# Shaping a nanobody against a pentapeptide repeat protein

The target is a pentapeptide repeat-containing protein from an unclassified Mesorhizobium, possibly one domain of a larger protein. The site spans loops in the repeats and helical stretches toward the C-terminus.

Target sequence: MRAREIQRSNFQGANLTNVDFTKAELGRAQFHDADISGSRFSFANLARADFRGATFTAPIDFDRAFFFLTRIEGVDLSNSAGLSQWQLNMACGDARTELPSGLTRPEDWPCQFQQE

The binder is a 121-residue nanobody, starting from this sequence: QVQLVESGGGLVQAGGSLRLSCAASGYSFSSYDFGWFRQAPGKEREGVAAMSPSGRKRLYADSVKGRFTISRDKGKNTVYLQMDSLKPEDTATYYCAAHDAGGITGGLLHWGQGTQVTVSS

Numbering runs sequentially along each chain rather than following an antibody scheme. All structures and binding effects described here are computed, not observed. Each variant is built on and compared with the reference, the best design so far.

## The CDR3 loop

What does p.Ala101Tyr do? Binder Ala101 lies against target Arg48, and its backbone hydrogen-bonds to target Arg28.

Result: The edit is computed to be unfavorable. The binder no longer settles into a reliable pose, perhaps because a rigid ring fits poorly beside Arg48.

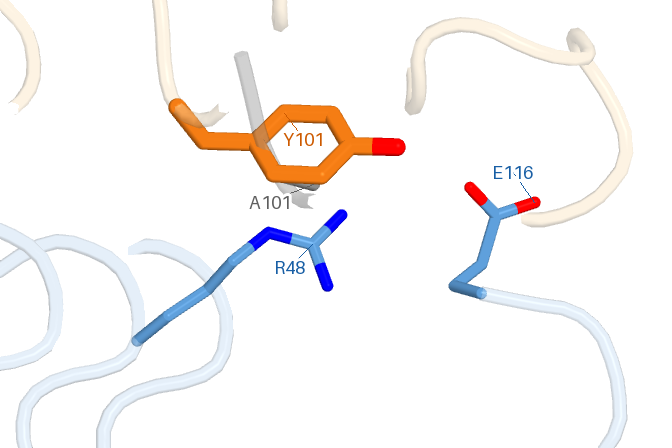
Close-up of p.Ala101Tyr with target Arg48 and Glu116, showing the old side chain in gray, the new one in orange and target residues in blue. Only one of the repeated predictions is pictured each time, with dashes for its possible hydrogen bonds; only those that persist from model to model count as bonds in the text.

How does p.Gly106Ile fare? Binder Gly106 has no consistent contact with the target.

Result: This edit is computed to be favorable and enters the reference. Ile106 rests against target Arg8, Ser9, Glu25, Leu26 and Ala29, probably covering surface that glycine leaves bare.

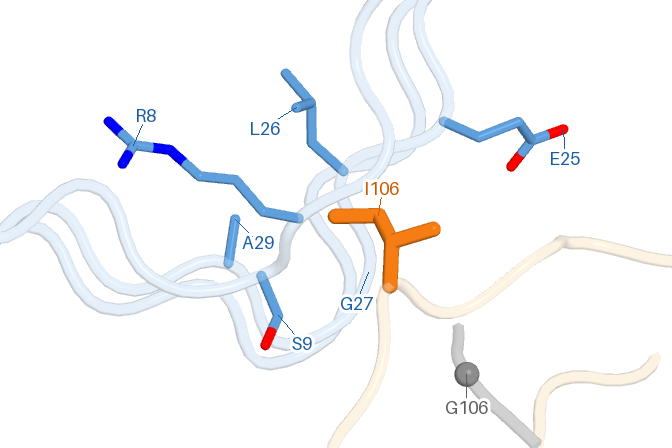
p.Gly106Ile with target Arg8, Ser9, Glu25, Leu26 and Ala29, the old binder overlaid on the new pose.

What follows from p.Thr105Asn next door? Binder Thr105 makes a backbone hydrogen bond to target Arg28.

Result: The change is computed to be unfavorable. Asn105 loses touch with the target, and binder Asp100 and Gly103 also lose their backbone bonds to Arg28, although Ala101 gains one. Threonine may help hold the loop's shape.

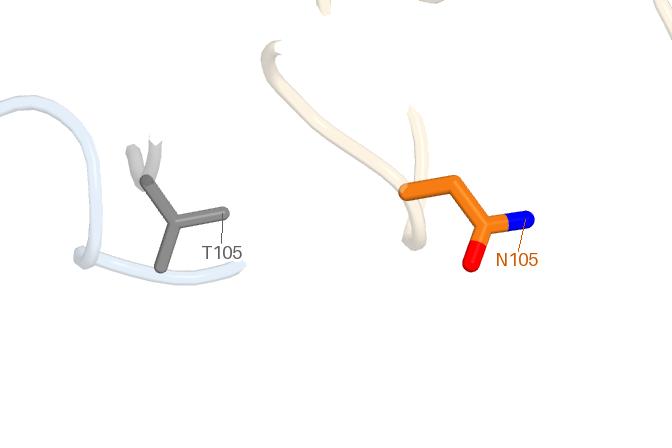
p.Thr105Asn, the old binder overlaid on the new pose, with no target residue close enough to draw.

What about p.Ala101Lys? In the current reference, binder Ala101 contacts only target Arg48.

Result: Lysine is computed to be strongly favorable and is carried forward. It still lies along Arg48 and adds a hydrogen bond to the backbone of target Glu116. Elsewhere, binder Glu44 trades its contact with target Arg64 for a salt bridge to Lys23, and binder Ala50 meets target Phe66. A slender, flexible chain apparently fits where tyrosine does not.

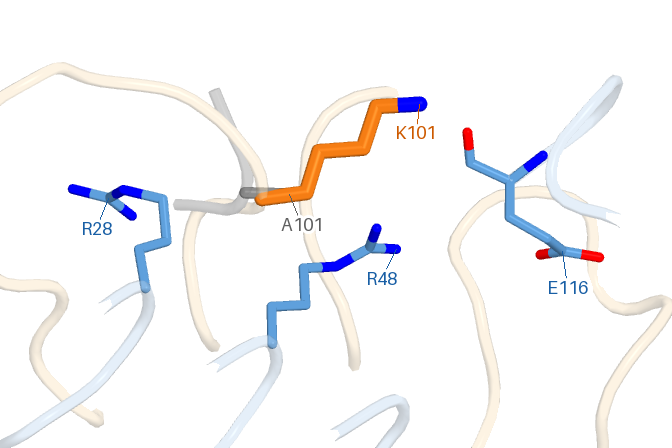
p.Ala101Lys with target Arg28, Arg48 and Glu116.

What is the effect of p.Asp100Leu? Binder Asp100 hydrogen-bonds to target Arg28 through its backbone.

Result: The effect is computed to be unfavorable. The backbone bond survives, so the contacts offer no explanation. Losing a negative charge near the arginine is one possibility.

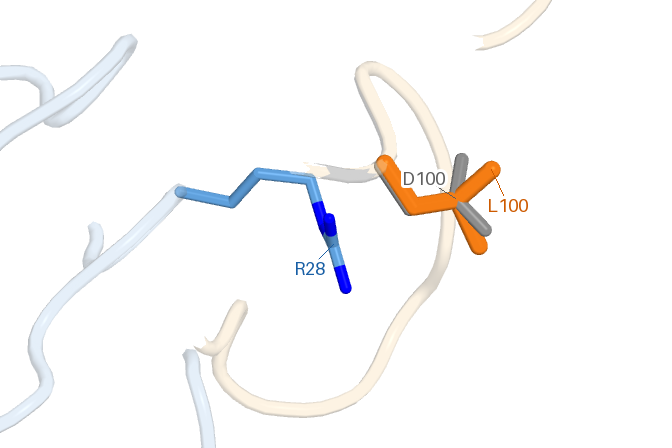
p.Asp100Leu with target Arg28.

## Across the three CDRs

How does p.Ser52Tyr/p.Gly107Gln compare? In CDR2, Ser52 touches target Phe68 and hydrogen-bonds to target Glu116. In CDR3, Gly107 shares a backbone-to-backbone hydrogen bond with target Gly27.

Result: Together the edits are computed to be unfavorable. Tyr52 reaches target Leu69 and Met90, trading the Glu116 hydrogen bond for one to the Met90 backbone. Gln107 makes no lasting contact, and binder Asp100 and Gly102 let go of Arg28. Disruption of CDR3 may outweigh the added packing, but neither edit is isolated.

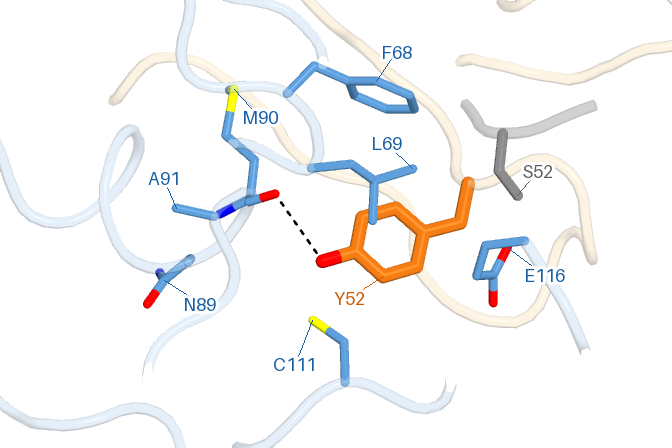
p.Ser52Tyr with target Phe68, Leu69, Met90 and Glu116.

What happens with p.Gly103Ser? The backbone of binder Gly103 hydrogen-bonds to target Arg28.

Result: Serine is computed to be unfavorable. It keeps that bond, but neighboring Gly102 loses its own, suggesting that this turn relies on glycine's backbone freedom.

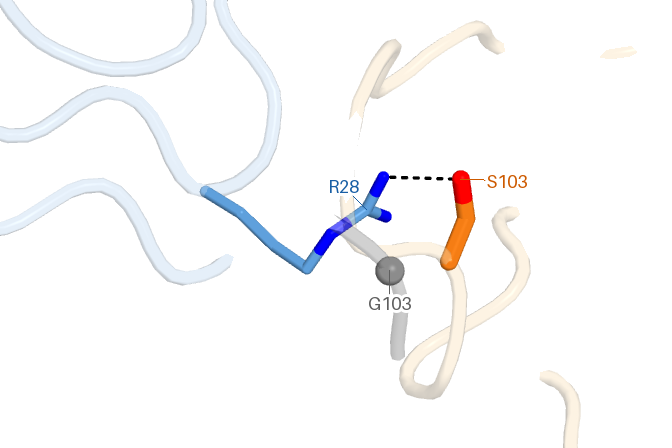
p.Gly103Ser with target Arg28.

What does p.Asp33Asn do in CDR1? Binder Asp33 forms a salt bridge with target Arg48 and sits against target Phe68.

Result: This edit is computed to be strongly unfavorable, and no dependable pose emerges. Asparagine is about the size of aspartate but uncharged, which points to the salt bridge as an anchor.

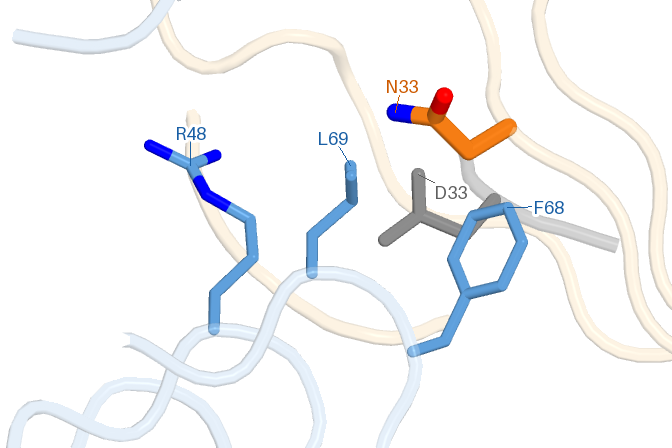
p.Asp33Asn with target Arg48, Phe68 and Leu69.

How does p.Leu108Lys/p.Leu109Met fare in CDR3? Binder Leu108 touches target Glu25. Binder Leu109 bonds to Glu25 through its backbone and lies against target Asn45 and Phe66.

Result: The pair is computed to be favorable, and both edits join the reference. Their contacts are unchanged, while binder His99 loses contact with Arg48, so the gain has no evident structural cause. Lysine may complement Glu25's charge, or methionine may fit Phe66 better, but the two cannot be separated.

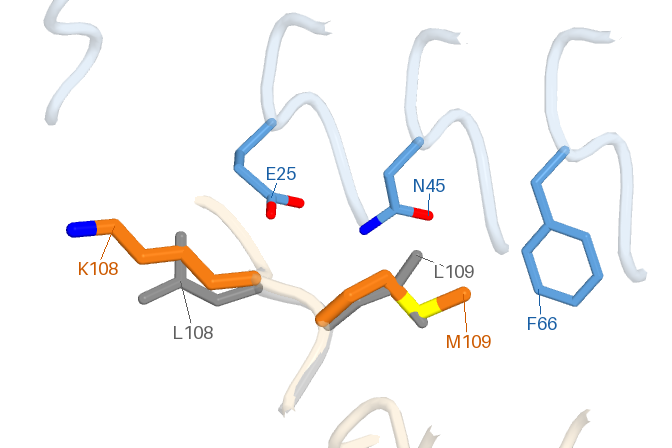
p.Leu108Lys/p.Leu109Met with target Glu25, Asn45 and Phe66.

What comes of p.Asp33Ser/p.Ile106Val? Binder Asp33 pairs with target Arg48 and touches Phe68, while binder Ile106 now rests on target Gln7, Ser9 and Leu26.

Result: This combination is computed to be strongly unfavorable and leaves the pose uncertain. Given the asparagine variant, the missing charge at position 33 is the likely cause, though this variant alone cannot show it.

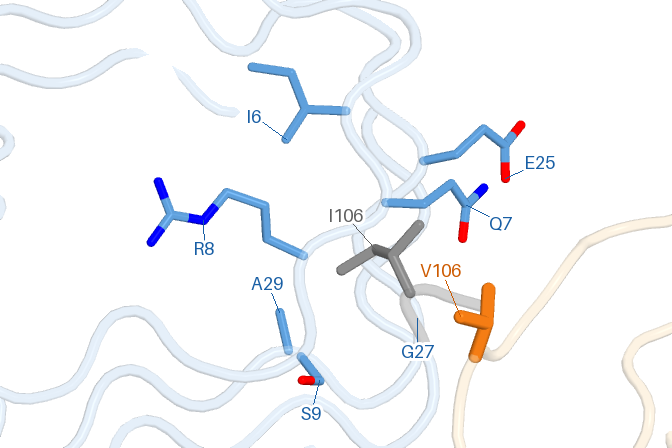
p.Ile106Val with target Gln7, Arg8, Ser9 and Glu25.

## CDR2 and the target's helices

What is the effect of p.Arg56Lys? Binder Arg56 only grazes target Gln115 and Glu116.

Result: The swap is computed to be neutral, so the reference keeps arginine. Lys56 lies against Gln115. Either long, positive side chain seems acceptable at this edge.

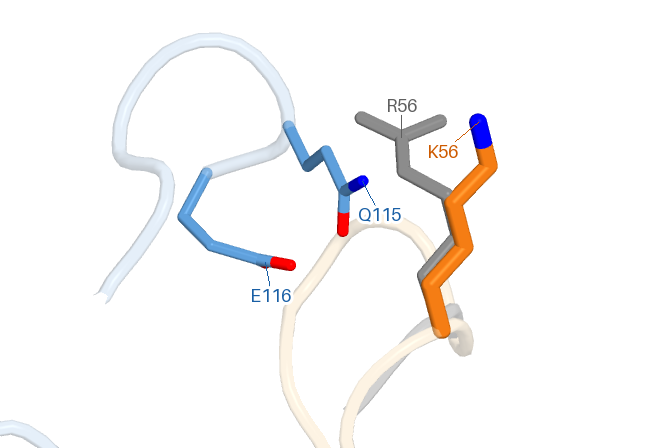
p.Arg56Lys with target Gln115 and Glu116.

What about p.Leu59Trp? Binder Leu59 sits against target Trp86, Asn89 and Met90.

Result: Tryptophan is computed to make little difference and is not retained. It keeps those contacts and hydrogen-bonds to the Trp86 backbone. Binder Ser54, Lys57 and His99 gain contacts, but Ala50 loses target Phe66 and Ala61 loses Trp86, so gains and losses may cancel.

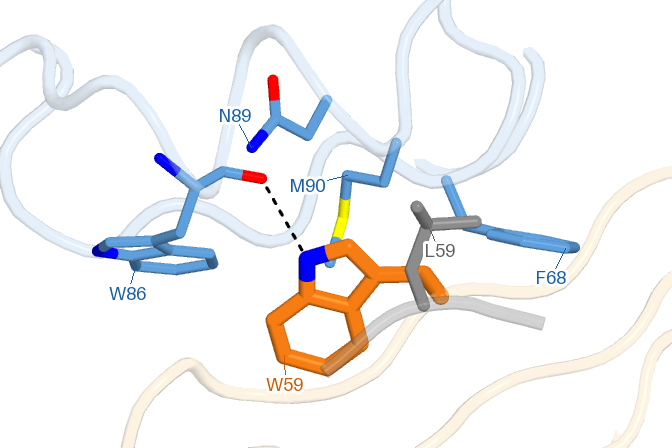
p.Leu59Trp with target Phe68, Trp86, Asn89 and Met90.

## CDR3 and the target's N-terminal loops

How does p.Ile106Leu compare? Binder Ile106 contacts target Gln7, Ser9 and Leu26.

Result: The edit is computed to be neutral, and isoleucine stays. Leu106 keeps Ser9 and Leu26 and exchanges Gln7 for target Arg8, Phe11 and Ala29. The patch seems tolerant of different aliphatic shapes.

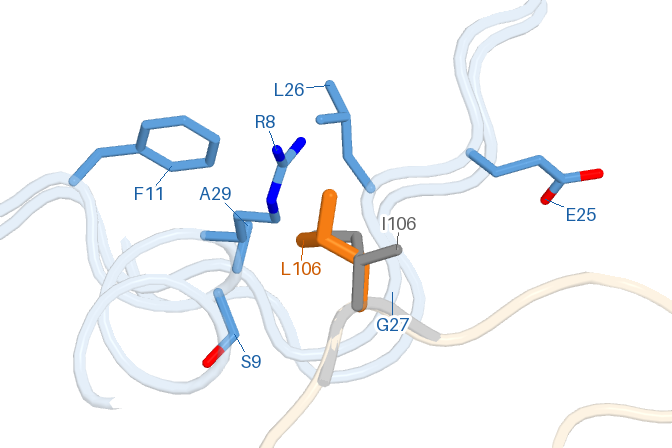
p.Ile106Leu with target Arg8, Ser9, Phe11, Leu26 and Ala29.

What does p.Ile106Val do alone? It shortens the side chain that meets target Gln7, Ser9 and Leu26.

Result: Valine is also computed to be neutral and is not adopted. It preserves those contacts, which supports attributing the earlier double variant's loss to p.Asp33Ser.

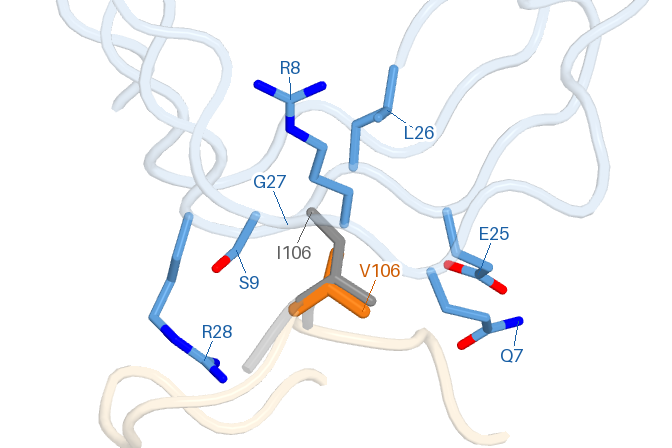
p.Ile106Val with target Gln7, Ser9 and Leu26.

What happens with p.Gly107Arg? Binder Gly107 pairs its backbone with that of target Gly27.

Result: Arginine is computed to be strongly unfavorable. It keeps that pairing and adds hydrogen bonds to target Ser9 and Asn45, but presses its positive charge close to target Arg28. Repulsion may outweigh the new bonds. The earlier variant containing uncharged glutamine here hints that bulk is also a problem.

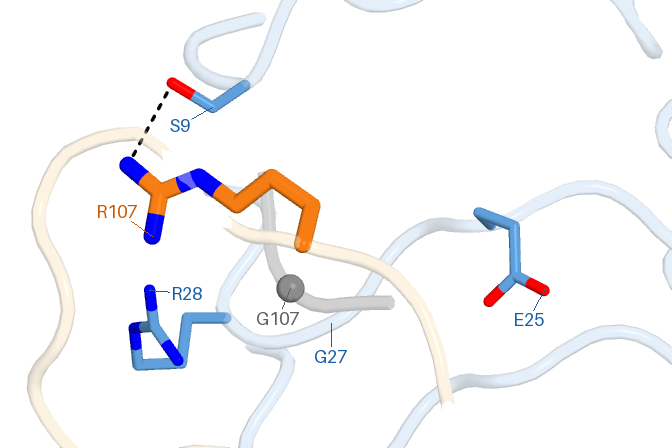
p.Gly107Arg with target Ser9, Glu25, Gly27 and Arg28.

What follows from p.Asp100Ser? The backbone of binder Asp100 hydrogen-bonds to target Arg28.

Result: The edit is computed to be strongly unfavorable. Ser100 hardly reaches Arg28. Since leucine also does worse, aspartate probably contributes through its charge or by organizing the loop.

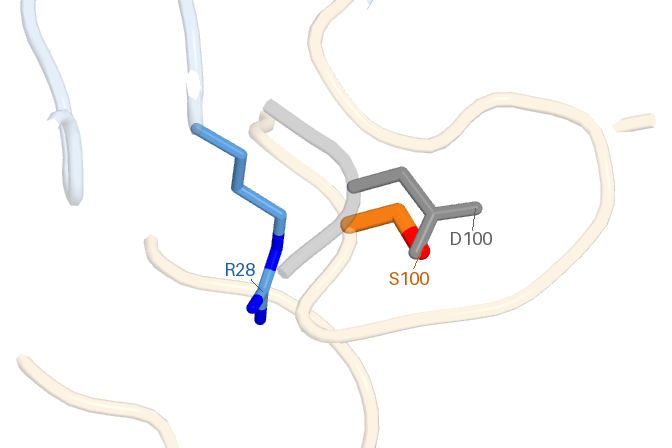
p.Asp100Ser with target Arg28.

## The whole interface

The best design carries p.Ala101Lys/p.Gly106Ile/p.Leu108Lys/p.Leu109Met. It is computed to be strongly favorable relative to the start, with a confidently predicted interface.

Its sequence is: QVQLVESGGGLVQAGGSLRLSCAASGYSFSSYDFGWFRQAPGKEREGVAAMSPSGRKRLYADSVKGRFTISRDKGKNTVYLQMDSLKPEDTATYYCAAHDKGGITIGKMHWGQGTQVTVSS

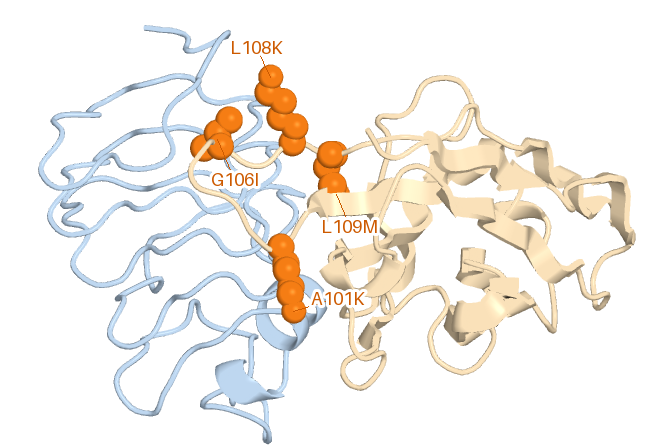
The final complex, with the target in pale blue, the binder in pale orange and side chains that differ from the start as orange spheres.

The predictions favor a binder organized around two target arginines. Arg48 wants a negative partner at binder position 33 and a flexible lysine alongside at 101. Arg28 wants backbone hydrogen bonds from CDR3, best supported by Asp100, Gly103 and Thr105, with Gly107 lying against target Gly27.

The patch around target Ser9 and Leu26 favors an aliphatic side chain at 106, whether isoleucine, leucine or valine. Lys108 and Met109 are favored as a pair near target Glu25 and Phe66. In CDR2, position 56 accepts either arginine or lysine, and 59 either leucine or tryptophan.

The models argue against removing the charge at 33 or 100, placing tyrosine at 101, replacing the glycines at 103 and 107, or crowding target Arg28 with another positive charge.